Reading a protein interface one mutation at a time: a small helical binder on a hydrogenase formation chaperone

The target is a small hydrogenase formation chaperone of the HypC/HybG/HupF family, from a Chloroflexota bacterium. The surface covered by the binder mixes two characters. Oily side chains from two strands and a helix form a greasy floor, and acidic side chains stand around and among them. A loop near the start of the chain adds exposed backbone, which can take hydrogen bonds. A good partner therefore has to satisfy grease, negative charge and backbone at once.

Target sequence: MCRAEPREVLQLDDGRAQVLYDGEPRWVAANGMPALVPGDYVVVYAGEAIELMDRDEAEDILRFNAQLEQMLEEAST

Starting binder, 79 residues: HHNLSPAELAAEKAEKEADIPVMKEVVEGLQAEHDELEKLLKADPGSEELQAKTDFVRGALDQQQLMVKLAEHEVAAMN

Structure prediction before any mutation:
Amino acid sequence: MCRAEPREVLQLDDGRAQVLYDGEPRWVAANGMPALVPGDYVVVYAGEAIELMDRDEAEDILRFNAQLEQMLEEAST
Amino acid sequence: HHNLSPAELAAEKAEKEADIPVMKEVVEGLQAEHDELEKLLKADPGSEELQAKTDFVRGALDQQQLMVKLAEHEVAAMN
């Protein structure tokens, strides 16, 4: 199932942000972003962080995606 | 990522642009459902069932709005 998902920033390095992507750390370009800190949420497109997302919005989406994933796993068992 | 001719890129962009209004119609439907659930919750604010339904629909709405945002960004990047 294809769902858009905000990505949590784990750490920063010289114009890049490491984000949590499907449970694995991945580096994305962040040169056009405002100053980011660990714990921020970003929208990622094509290997680039393109927008800082409000925490409440990001948490709603992540909760929904987790609920949907759990429902799909139960349906396939 | 792209090996397409200019005409093929323009056609791909036009196809993506045409999808966005359809996705926004889905957002409008989710928004209307969320608004209705909020009215029901105001009439029965202690209902755990209504709260759970409202939270689920809010998450679906926010997810679909993110999908629209990503689609719009993709179209803008295809210039």

The binder's contacts come from its second helix. At its start, F56 and A60 pack on the target's F64, and D62 lies against E57 and I61, close to the like-charged D60. In the middle, Q63 hydrogen-bonds to the backbone of A4 and to N65, L66 fills a pocket lined by A4, E5, V43, M53 and I61, and K69 forms a salt bridge with E51. Towards the end, L70 packs on A4 and V43, H73 on Y45 and I50, and E74 on Y45. All structures and outcomes here are computed, not measured in an experiment. Each step starts from the running best, and its mutations are kept only if the new design overtakes it.

The first step makes A60V/Q63E, and the pair scores below the running best, which stays as it was. Both residues face the target's F64, and Q63 also hydrogen-bonds to the A4 backbone and N65. The model offers no trustworthy placement for the variant, so its new contacts cannot be read. A plausible reason is that glutamate brings a charge where a neutral, polar side chain was well matched, but the added bulk of valine may matter as much.

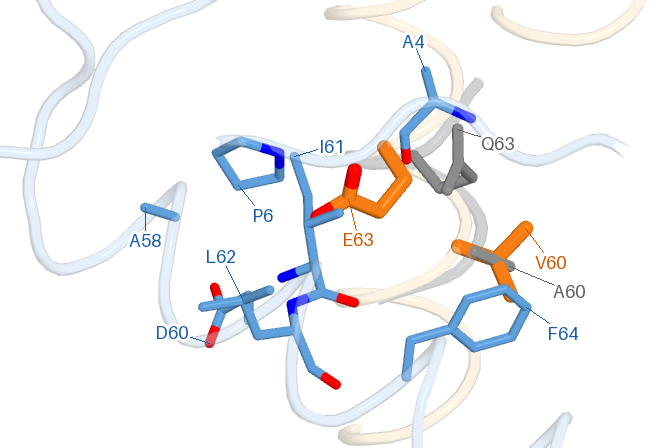
A60V/Q63E laid onto the earlier pose, with the old side chains in gray, the new ones in orange and target residues including A4, D60, I61 and F64 in blue. The close-ups each come from a single predicted structure, whose polar contacts are dashed; the text follows the consensus of the predictions, so the two can differ.

The next step is A60G/M67Q, and this design ranks higher, so both mutations are carried forward. Glycine at 60 leaves only a slight touch on F64. The binder's Q67 lies lightly against the target's R3 and A4, where M67 had brushed A4 alone, and the binder's F56 now also packs on the target's own Q67. A polar side chain may suit this thinly covered edge better than an oily one, though the pair does not show which mutation helps.

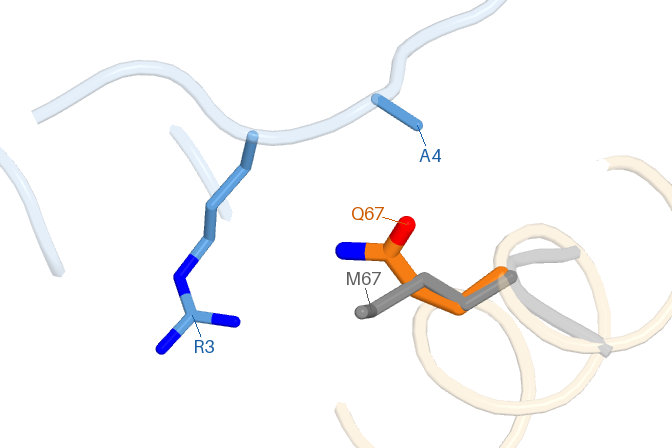
M67Q in the binder, beside R3 and A4 of the target.

R58N/H73Q follows, and it falls far below the running best. R58 sits near D60 with only light contact, while H73 packs on Y45 and I50. The variant has no reliable modelled arrangement. Asparagine gives up a positive charge near an acid, and glutamine replaces an aromatic ring beside a tyrosine; either loss could contribute.

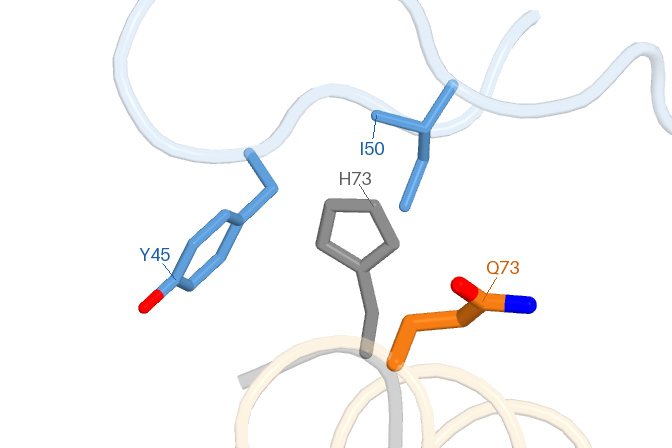
H73Q laid onto the earlier pose, facing Y45 and I50 of the target.

With G59H/E74D, the design again ranks far lower than the running best. G59 lies close to D60 and F64 with little contact, and E74 packs on Y45. Here too the predicted placement is too uncertain to interpret. Histidine is much larger than glycine, and aspartate is shorter than glutamate, so crowding at one site and lost reach at the other are both possible, and the step cannot separate them.

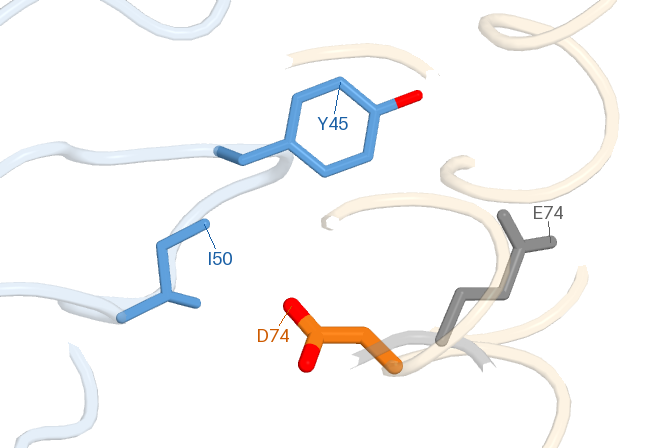
E74D in the binder, near Y45 and I50 of the target.

H73N is tried alone, and it scores far below the running best. This isolates the position: the histidine that packs on Y45 and I50 is replaced by a smaller, non-aromatic side chain, and the model no longer commits to an arrangement. The likely cause is the loss of the ring that covers these two residues.

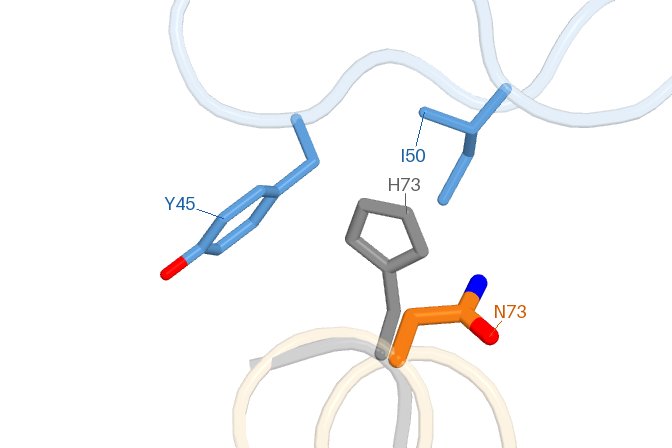
H73N laid onto the earlier pose, with Y45 and I50 of the target.

The mutations K69R/A77K come next. The design ranks above the running best, and both are kept. K69 already packs on E51 and pairs with its charge; R69 keeps that and adds a salt bridge with E57. K77, near the end of the helix, touches Y45 as lightly as alanine did. Arginine's ability to engage two acids probably helps, but the contribution of K77 remains unknown.

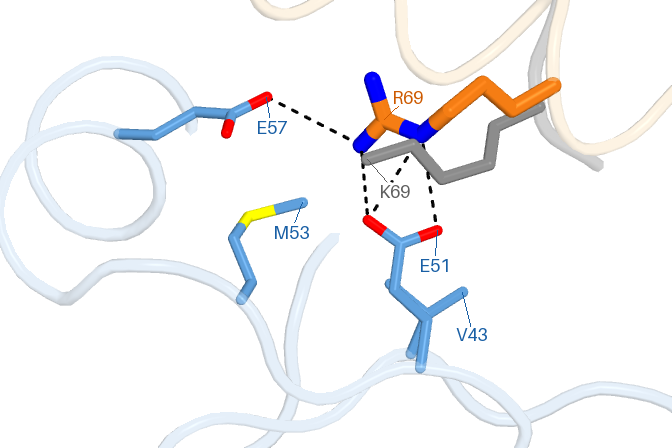
K69R in the binder, among V43, E51, M53 and E57 of the target.

F56Y/L66I makes two conservative-looking changes in the oily part of the interface, and it drops far below the running best. F56 packs on F64, Q67 and M71 of the target, and L66 on A4, V43, M53 and I61. No dependable pose emerges for the variant. Tyrosine adds a polar group to a largely greasy contact, and isoleucine has a different shape from leucine; the fault may lie with either or both.

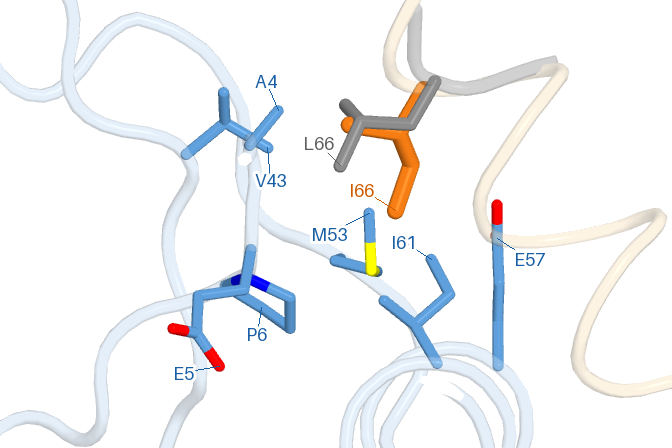
L66I laid onto the earlier pose, in the pocket formed by A4, V43, M53 and I61 of the target.

D55Y/K77P is another pair, and it too ranks far below the running best. D55 and its tyrosine replacement both touch the target's R63 only lightly, while P77 loses the faint contact that K77 had with Y45. The contacts say little about so large a drop. Proline generally fits poorly within a helix, which may be part of the answer, as may the loss of a negative charge near R63.

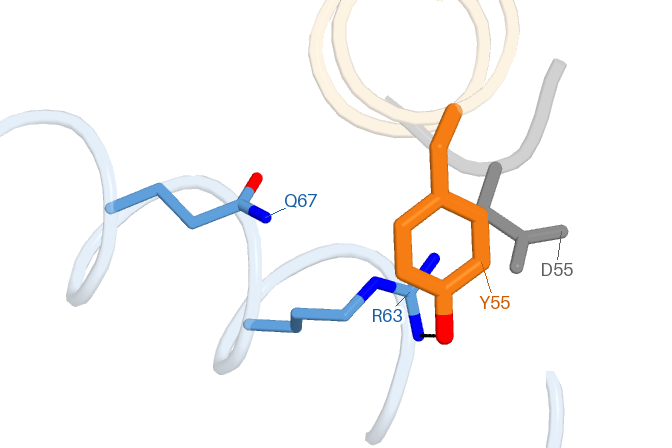
D55Y in the binder, near R63 and Q67 of the target.

R69A removes nearly the whole side chain at 69, and the design scores far below the running best. R69 packs on E51 and forms salt bridges with E51 and E57. Alanine can offer neither the length nor the charge, and the modelled interface becomes unreliable. The simplest inference is that two acidic residues are left without a partner.

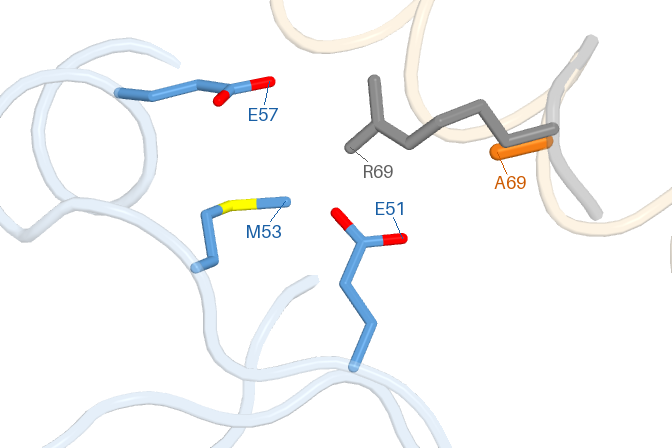
R69A laid onto the earlier pose, beside E51, M53 and E57 of the target.

R58E reverses a charge, and it ranks below the running best, though not by the widest of margins. R58 forms a salt bridge with D60 while lying close to the like-charged R63. E58 still packs on D60, but now acid faces acid. Repulsion there probably outweighs any benefit from taking a positive charge away from R63.

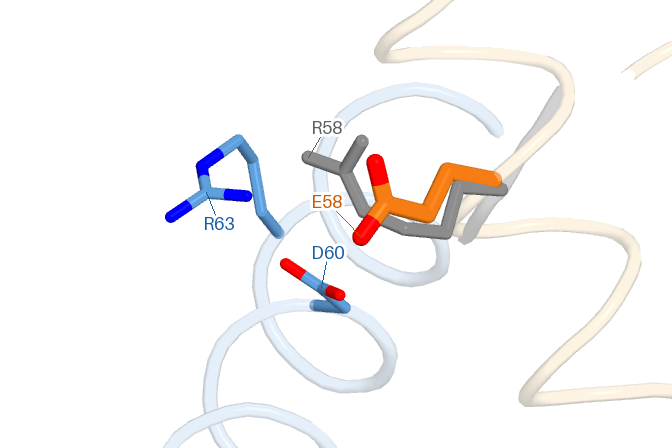
R58E in the binder, between D60 and R63 of the target.

R69Q returns to position 69 with a side chain that is polar but uncharged, and the result lies far below the running best. The salt bridges with E51 and E57 are no longer available, and the model finds no arrangement worth trusting. Polarity alone does not appear to replace a positive charge here.

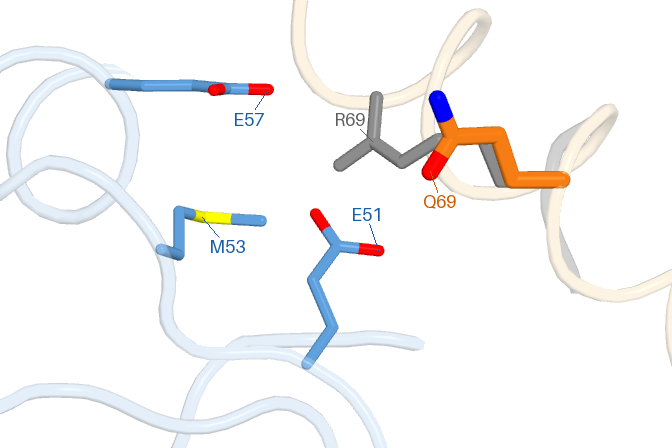
R69Q laid onto the earlier pose, with E51, M53 and E57 of the target.

D19E/L70I joins a distant mutation to one in the interface, and the design scores lower than the running best. D19, in the first helix, has no steady contact with the target before or after. I70 packs on V43 and Y45 just as L70 does, and K77 even gains a salt bridge with the target's E48. These contacts do not explain the loss; a subtle difference in fit at 70 is possible but unproven.

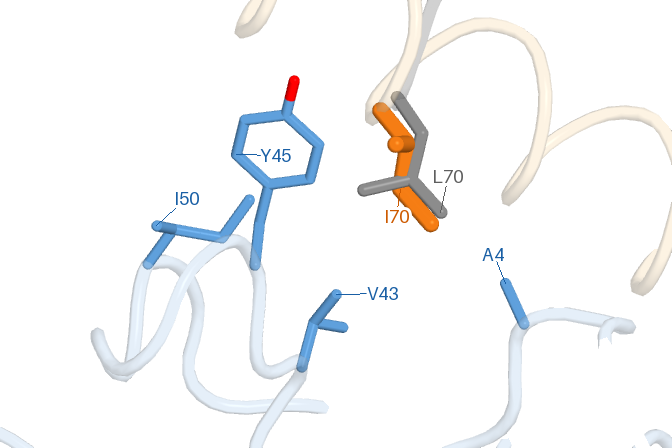
L70I in the binder, near A4, V43, Y45 and I50 of the target.

Q67L puts an oily side chain back at the binder's position 67, and it falls far below the running best. Q67 touches A4 lightly, and L67 touches C2 and A4 just as lightly. With so little contact on either side, the size of the drop is not accounted for. One cautious reading is that leucine leaves grease exposed where it gains little cover.

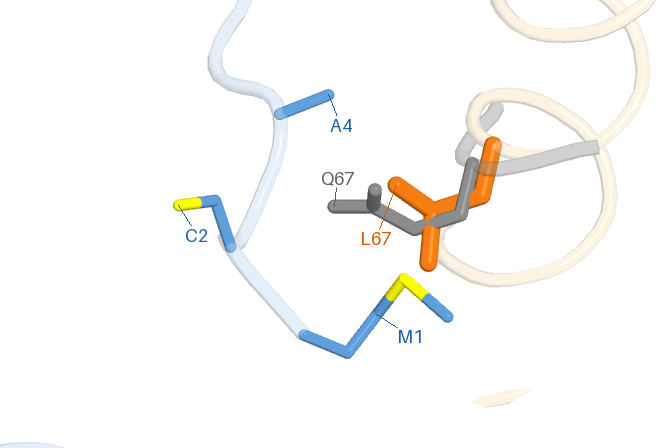
Q67L in the binder, beside M1, C2 and A4 of the target.

R69E now reverses the charge at position 69, and this design also ranks far lower than the running best. Where R69 pairs with E51 and E57, glutamate would bring a third negative charge, and no firm pose results. Repulsion is the natural explanation.

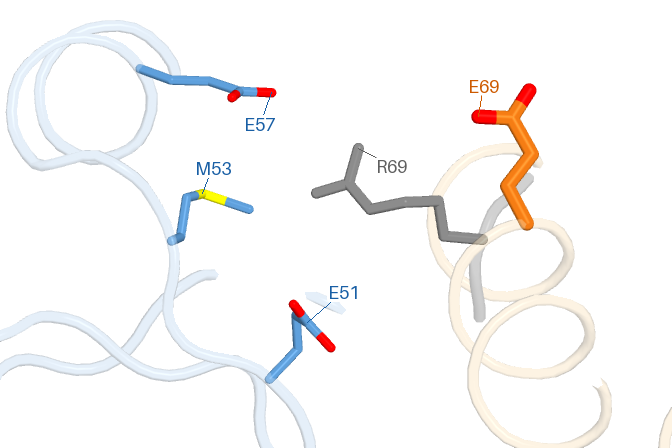
R69E laid onto the earlier pose, facing E51, M53 and E57 of the target.

D62R reverses a charge in the opposite direction, and it scores far above the running best, so it is carried forward. D62 packs on E57 and I61 but sits close to two like charges, E57 and D60. R62 keeps the packing, extends it to D60, forms a salt bridge with D60 and hydrogen-bonds to the backbone of D56. As a single mutation, it earns the credit itself: attraction most likely replaces repulsion.

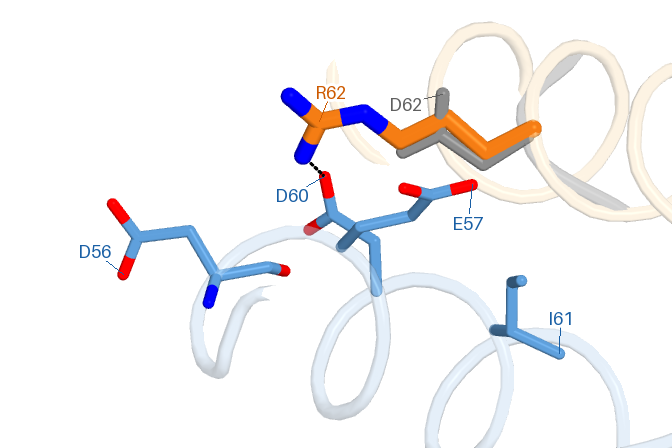
D62R in the binder, among D56, E57, D60 and I61 of the target.

G59D/R62T is tested on this new background, and it ranks far below the running best. G59 lies lightly against D60, I61 and F64, and R62 holds the contacts just described. The variant's placement is not reliable. Aspartate adds a negative charge near D60 while threonine removes a positive one, so both changes plausibly work against this acidic patch, in shares that remain unknown.

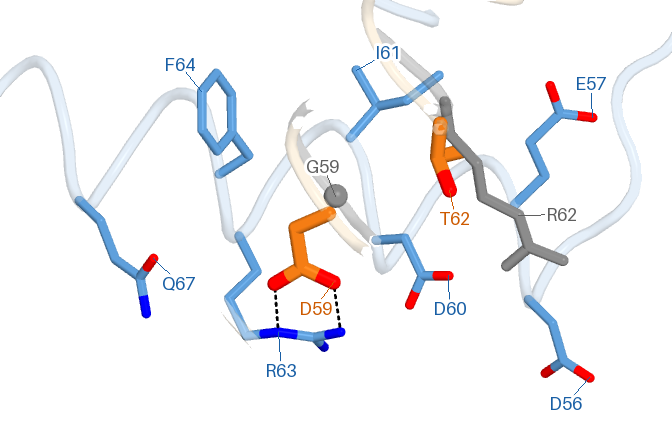
G59D/R62T in the binder, near D56, E57, D60, I61 and F64 of the target.

R62K/H73E comes next, and it lands far below the running best. K62 keeps its packing and the salt bridge with D60 but loses the hydrogen bond to the D56 backbone. E73 gives up the packing on Y45 and I50 and sits close to the like-charged E51. Elsewhere, R69 loses its salt bridge with E57, although the binder's Q67 gains a hydrogen bond to the A4 backbone. The acid at 73 is a likely source of trouble, but the lysine may share the blame.

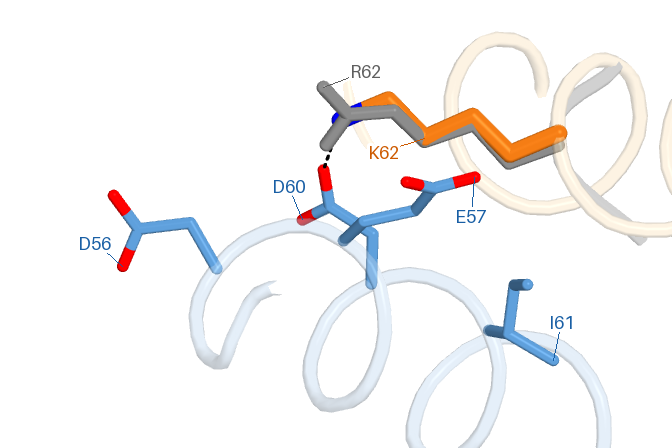
R62K in the binder, with D56, E57, D60 and I61 of the target.

L66Y enlarges the side chain in the central pocket, and the design scores far below the running best. Y66 packs on the same residues as L66 did: A4, E5, V43, M53 and I61. The contact list therefore gives no reason for the drop. Tyrosine's extra size and polar group may fit this oily pocket badly, at a cost that the contacts do not show.

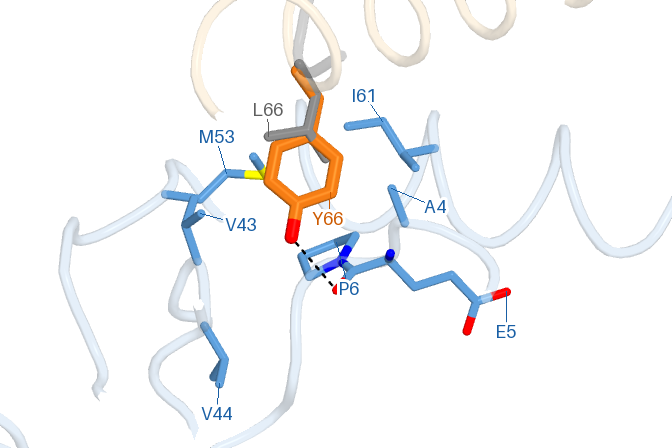
L66Y in the binder, in the pocket lined by A4, E5, V43, M53 and I61 of the target.

The best design overall is therefore the one reached with D62R, which also carries A60G, M67Q, K69R and A77K. It ranks far above the starting binder, and its interface is predicted with confidence.

Final binder: HHNLSPAELAAEKAEKEADIPVMKEVVEGLQAEHDELEKLLKADPGSEELQAKTDFVRGGLRQQQLQVRLAEHEVAKMN

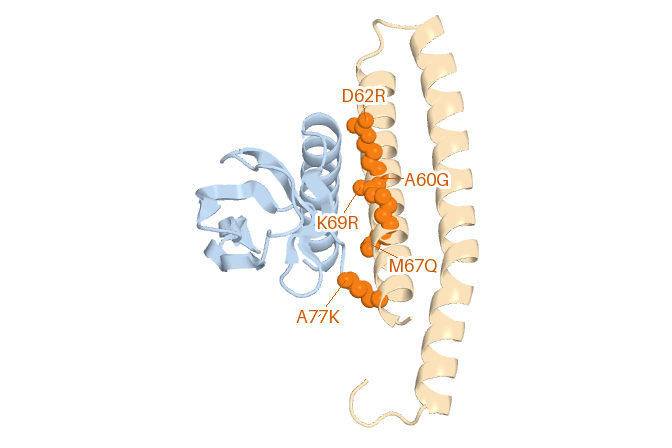
The whole final complex, with the target in pale blue, the binder in pale orange and the side chains that differ from the start as orange spheres.

What the predictions favor on this target is a helix that pairs an oily stripe with well-placed positive charge. The clearest lessons concern charge. Position 69 needs a long, positive side chain facing E51 and E57: alanine, glutamine and glutamate each fail there alone, and arginine replaced lysine in a pair that gained. Position 62 favors arginine over aspartate beside E57 and D60, while threonine and lysine were tried there only alongside other mutations. At 58, arginine is preferred to glutamate near D60.

The oily contacts seem exacting. Leucine at 66 is favored over tyrosine, and isoleucine did poorly there in a pair. Phenylalanine at 56 and leucine at 70 are best kept, though their replacements were tested only in company. Histidine at 73 suits Y45 and I50; asparagine fails there alone, and glutamine and glutamate did poorly in pairs. At 67, where contact is light, glutamine is preferred to leucine.

Other advice is more tentative. Glutamine at 63, which hydrogen-bonds to the A4 backbone, and glutamate at 74, which packs on Y45, are sensible to retain. Glycine at 59 is safer than histidine or aspartate, and proline at 77 is a risk. Above all, avoid placing acids against the target's acidic patch, and do not assume that a similar list of contacts means an equally good fit.